Client: The target is an HTH hxlR-type domain-containing protein from Pseudomonadota: MSKLFDITLREDRVLLDLLGDKWTILVFGSLCDHQGRRRFNAIRRDISGISQKSLIQCLRRLERNGLVKRHVIDTAPLGVEYSFTELGRTLNEPVSSLLAWTAAYGGAVRAAQNAHDERISTFEQRDSRQSA

The starting binder is a nanobody: EVQLVESGGGLVQAGGSLRLSCAASGRTESILRMGWFRQAPGKERTFVARINLLLGTTYYADSVKGRFTISRDNAKNTVYLQMNSLKPEDTAIYYCAAKGFSFSSNDYDYWGQGTQVTVSS

Structure prediction before any mutation:
Amino acid sequence: MSKLFDITLREDRVLLDLLGDKWTILVFGSLCDHQGRRRFNAIRRDISGISQKSLIQCLRRLERNGLVKRHVIDTAPLGVEYSFTELGRTLNEPVSSLLAWTAAYGGAVRAAQNAHDERISTFEQRDSRQSA
Amino acid sequence: EVQLVESGGGLVQAGGSLRLSCAASGRTESILRMGWFRQAPGKERTFVARINLLLGTTYYADSVKGRFTISRDNAKNTVYLQMNSLKPEDTAIYYCAAKGFSFSSNDYDYWGQGTQVTVSS
């Protein structure tokens, strides 16, 4: 049991780190919404809060792993476009499954967060006054 | 298998407002995008507005920009179309549509039955 998990993490940790990055999922959403291809600056505009540096790093990892291709577009000035590879399209299922969980249980998770924060705030206020 | 049900259509005076709703059910976890289309009598179905459910980005047809707003309920698979400053030209059957993460020749995989909007002068 423990050896199985260790072996998988050692060999595929880069892929797990990739899928665990929130920017990866949002980039996939942007590309899917535009027939699997989109200009760099448009992807950046699609993803609220992403820096240029973070997007470059995310796209470089996706490209290095064969999941997207980078294309130079003959415009003035030269543009850059990214598209899914055939391998990259295989991530639609795991990404969809993750998003399904968040859709199904997001409300319950938020309720648990609120209840926890309310309990902790109340007890910390009481404990500070009495334990000090 | 996704089912889409529109509601909120009706008769309204020119200059008035109306809010359409589209509730998605079934295997909604696979939906990336939802949108509205409309079809006037004797005309082809045309794009009105769409929203990406993951990113929150929105797009509008030029004819409705500034008057229509697409939005969603964060906790539900329901989108809304707020239609302000309505004109007789907005009279149509309004259809809700949804698209998943796949790339197909058809941009939208699922369609609702439509709801009638009639704007009288």

Where do they meet?

Consultant: All structures and outcomes here are computed, and none is measured. Numbering runs sequentially along each chain, without an antibody scheme. The site is mostly helical: one target stretch runs from I25 to D33 and another from G88 to A104, with H34, Q35, R38, D46 and F84 nearby. All three of the binder's CDR loops touch it. Each variant is compared with the baseline, the best design so far.

Client: Does predicted binding survive R33Y/F103W intact?

Consultant: No, it weakens sharply. In the baseline, binder R33 in CDR1 forms a salt bridge and a backbone hydrogen bond with target D33, while binder F103 in CDR3 rests against target C32, F84 and R89. The variant has no reliable pose, so the lost charge cannot be separated from the added bulk.

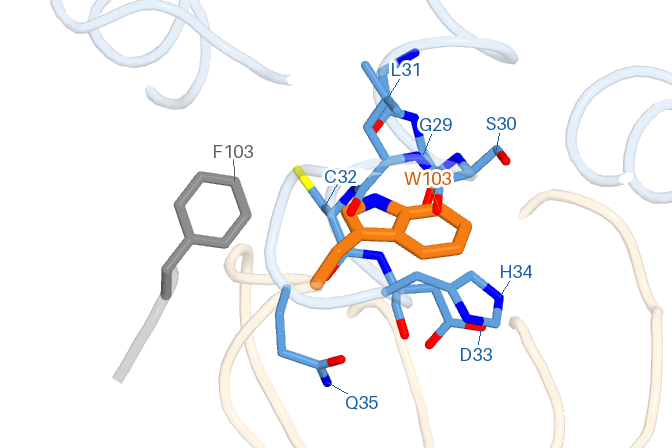
F103W, overlaid on the baseline pose near target C32 and D33, with the old side chain gray, the new one orange and target residues blue. Each close-up shows one of several predicted models, with close polar atoms joined by dashes; the discussion ignores those that don't recur across predictions.

Client: True or false: with Y59E/F101Y, the binder is no longer predicted to bind as well as the baseline.

Consultant: True, it is expected to bind less well. Binder Y59 in CDR2 hydrogen-bonds to target H34 and R38, whereas glutamate only grazes H34. In CDR3, Y101 keeps the phenylalanine's contacts with target N92 and L99 and adds S96. Binder R50 also loses its salt bridge to target D33. The lost polar contacts plausibly explain the decline.

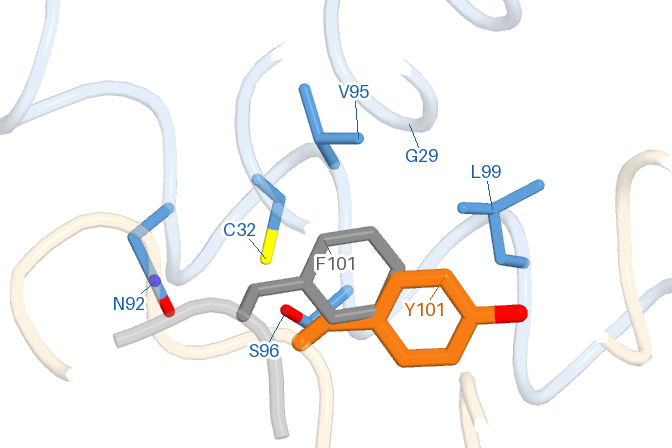
F101Y beside target N92, S96 and L99.

Client: What is the expected outcome of N52P/Y59R?

Consultant: Binding is likely greatly impaired, and no dependable pose emerges. Binder N52 in CDR2 hydrogen-bonds to target D33, which proline cannot do. Arginine at 59 would also bring a positive charge near target R38. Either could contribute.

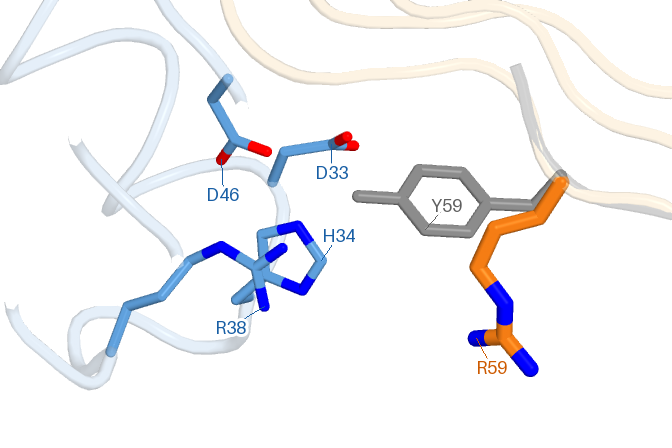
Y59R, overlaid on the baseline pose near target H34, R38 and D46.

Client: Is L55G a neutral change for binding?

Consultant: No, it is predicted to be highly detrimental, with the pose left uncertain. Binder L55 in CDR2 lies against target L26 and S30. Glycine removes that nonpolar side chain and may loosen the loop. As the sole mutation, it marks this leucine as important.

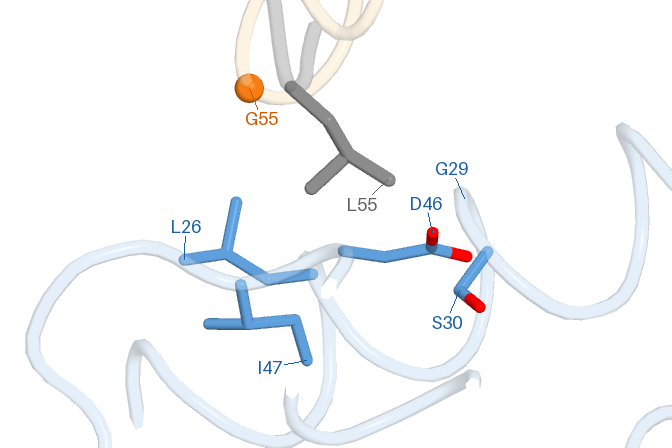
L55G, overlaid on the baseline pose near target L26 and S30.

Client: Does modelled binding hold up under R33H/F103K?

Consultant: No, it falls steeply, and the binder cannot be placed with confidence. Histidine is shorter than arginine and mostly uncharged, a poor partner for target D33. Lysine puts a charge where the phenylalanine meets target C32 and F84, close to positive R89. Both are plausible causes.

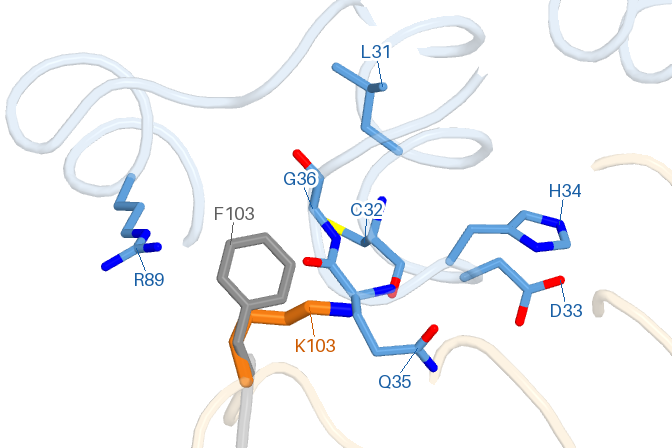
F103K, overlaid on the baseline pose near target C32 and R89.

Client: True or false: R33Q/Y59I lowers predicted binding.

Consultant: True, it is weaker. Binder Q33 still hydrogen-bonds to target D33 but cannot form a salt bridge. Binder I59 touches target H34 without the tyrosine's hydrogen bonds to H34 and R38. Keeping contact apparently does not replace those polar interactions.

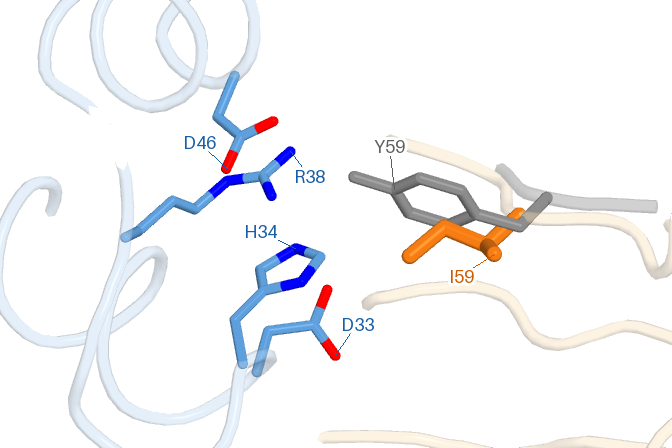
Y59I beside target H34 and R38.

Client: How should G100K/N106D compare with the baseline?

Consultant: Binding is likely improved, and this becomes the baseline. Neither glycine nor lysine at binder position 100 has a lasting target contact. Binder D106 now meets target Q35, which the asparagine does not, and binder F103 gains target V95. These CDR3 mutations may settle the loop, though neither can be credited alone.

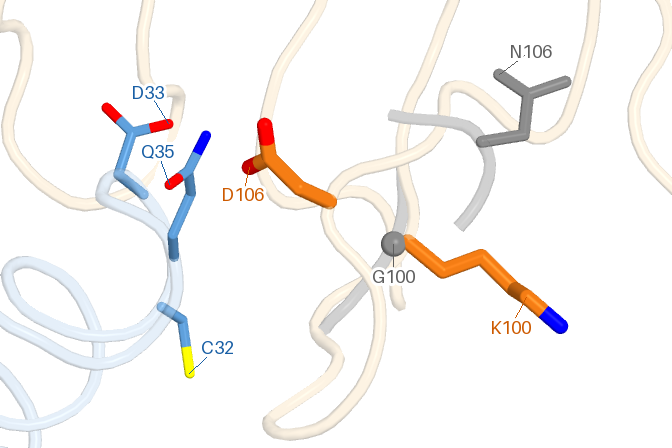
G100K/N106D near target C32, D33 and Q35, with the old binder overlaid on the new pose.

Client: Is R33G/Y59G neutral?

Consultant: No, it is computed to be detrimental. Neither glycine keeps a stable hold on the target, so the original side chains' bonds to target D33, H34 and R38 disappear. Binder R50 also loses a hydrogen bond to the D33 backbone. Binder K99 picks up a salt bridge to D33, which may partly compensate.

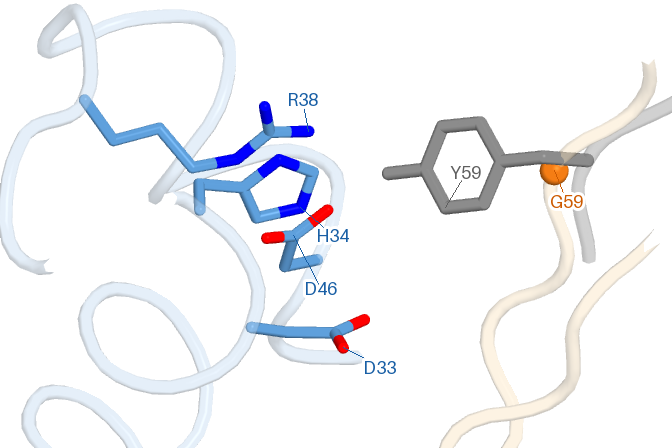
Y59G near target H34, R38 and D46.

Client: Is binding expected to survive R33I/R50G?

Consultant: No, it weakens greatly, leaving no trustworthy pose. Binder R33 and R50, the latter in CDR2, each pair with the charge of target D33 and hydrogen-bond to its backbone. Isoleucine and glycine offer no such side-chain chemistry, probably leaving that aspartate poorly satisfied.

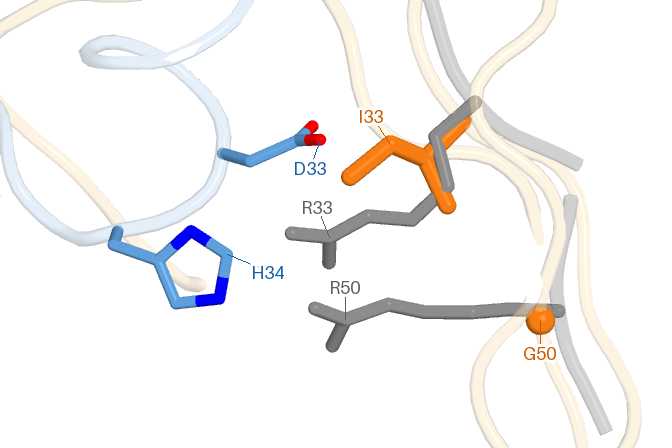
R33I/R50G near target D33 and H34.

Client: True or false: M34V costs the binder some predicted affinity.

Consultant: False, it is expected to bind about as well. Neither methionine nor valine at this CDR1 position stays in touch with the target, which may explain the tolerance. The baseline keeps M34.

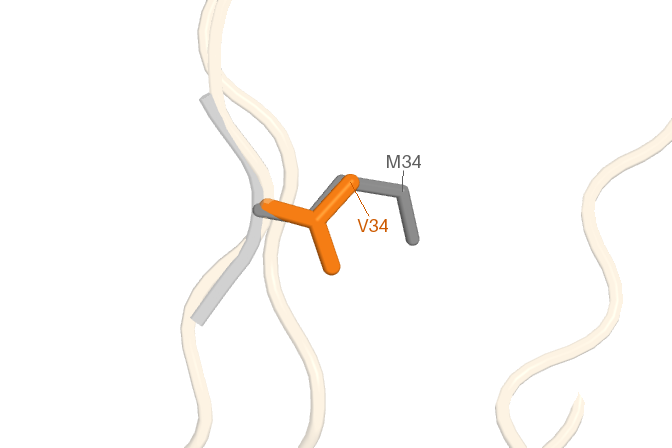
M34V, with no target residue close enough to be drawn.

Client: What is the forecast for S30L/K100I?

Consultant: Binding is likely comparable, so neither mutation is kept. Binder L30 in CDR1 reaches target S96, where the serine has no persistent contact. Binder position 100 still makes none, and binder F103 loses target G88. An extra contact need not bring a net gain.

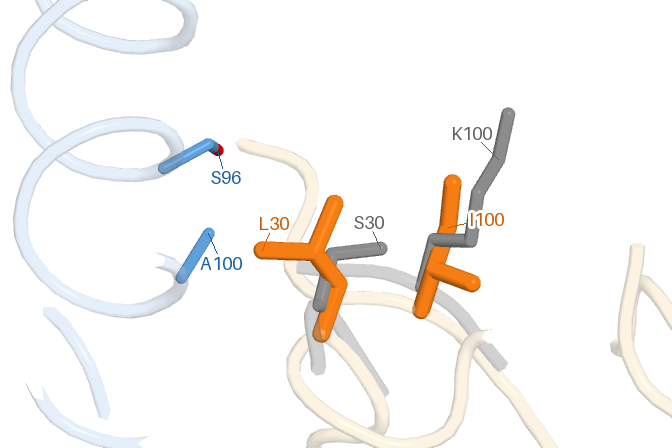
S30L/K100I near target S96 and A100.

Client: Is R33Y by itself neutral?

Consultant: No, it is predicted to be severely detrimental. The tyrosine leans on target D33 but loses the arginine's salt bridge and backbone hydrogen bond. The variants with glutamine or glycine here suffer less, despite a second mutation, so a poorly fitting ring may add to the cost of losing the charge.

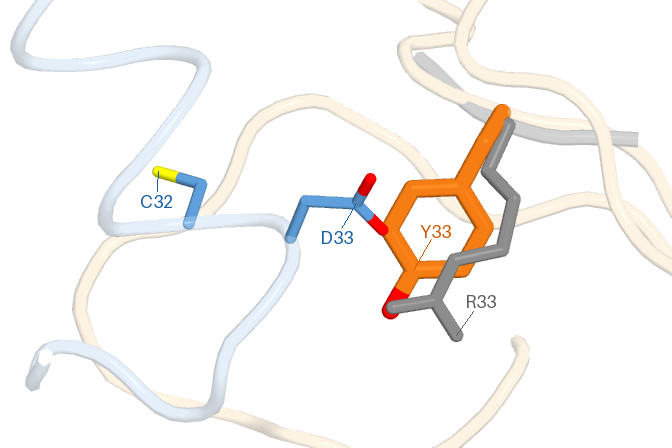
R33Y beside target C32 and D33.

Client: Does predicted binding come through L32F/S104Y intact?

Consultant: Yes, and it improves, making this the baseline. Binder F32 in CDR1 keeps the leucine's contacts with target C32 and D33 and extends to G29. In CDR3, S104 only brushes target R89, whereas Y104 lies against R89 and N92 and hydrogen-bonds to the R89 backbone. Binder F101 loses target F28. The larger rings probably fill spare room, but their separate shares are unknown.

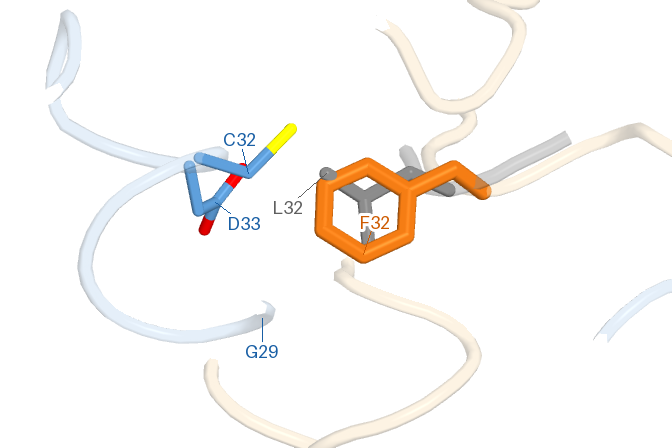
L32F beside target G29, C32 and D33.

Client: True or false: L54T weakens modelled binding.

Consultant: False, it stays about level. Binder L54 in CDR2 sits against target L26 and L99, which the smaller threonine hardly reaches, and binder F103 loses target G88. This packing seems to matter less than that of the neighbouring binder L55. The baseline keeps L54.

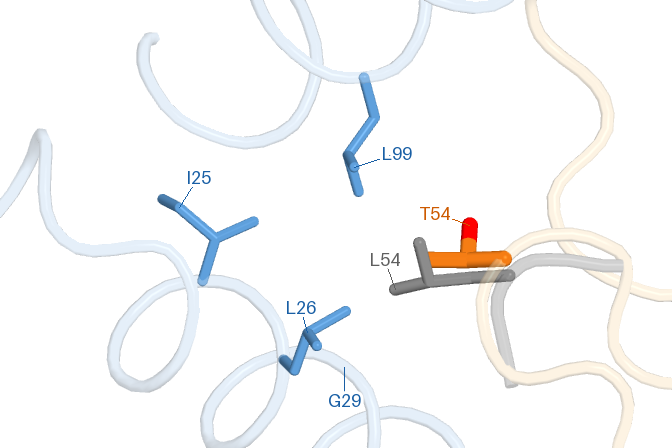
L54T near target L26 and L99.

Client: What outcome is expected from F103M?

Consultant: Binding is likely improved, and the mutation is kept. Like the phenylalanine, binder M103 nestles among target F28, C32, F84, R89, L91, N92 and V95, with backbone hydrogen bonds to R89 and N92. Only the contact with target G88 goes, so the contacts alone do not explain the gain. A flexible nonpolar chain may fit this pocket with less strain than a ring.

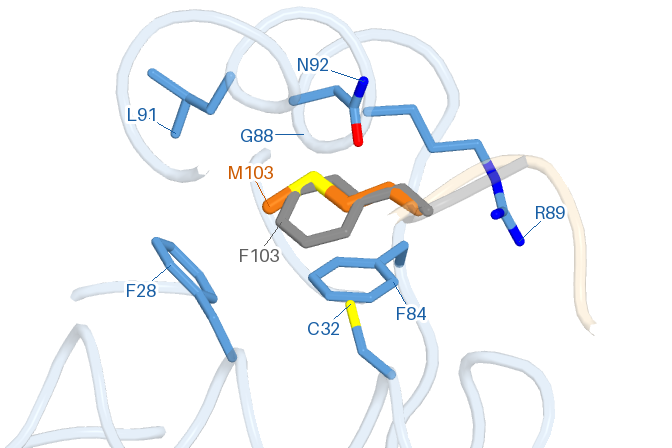
F103M among target F28, C32, F84, R89, L91 and N92.

Client: Which design is best overall?

Consultant: The one carrying L32F/G100K/F103M/S104Y/N106D. It is predicted to bind far better than the start, with a confidently modelled interface.

Its sequence is: EVQLVESGGGLVQAGGSLRLSCAASGRTESIFRMGWFRQAPGKERTFVARINLLLGTTYYADSVKGRFTISRDNAKNTVYLQMNSLKPEDTAIYYCAAKKFSMYSDDYDYWGQGTQVTVSS

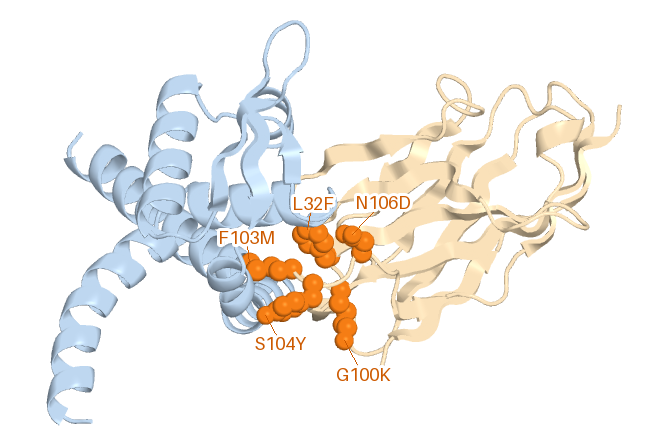
The whole final complex, with the target pale blue, the binder pale orange and side chains that differ from the start as orange spheres.

Client: What does this target want from a binder?

Consultant: The predictions favor positive charge and hydrogen-bond donors around target D33, supplied by binder R33, R50 and N52. They favor leucine at binder 55 against target L26 and S30, and tyrosine at 59 for hydrogen bonds to target H34 and R38. The largely nonpolar pocket around target F28, C32, F84 and V95 prefers methionine to phenylalanine at binder 103. Aromatic residues at binder 32 and 104 are favored as a pair, as are K100 and D106, while 30, 34 and 54 tolerate the changes tried.

The predictions argue most directly against tyrosine at binder 33 and glycine at 55. Every variant replacing R33 or Y59 fares worse. Proline at 52, glycine at 50, and tryptophan or lysine at 103 also warrant caution, though each appears only alongside another mutation.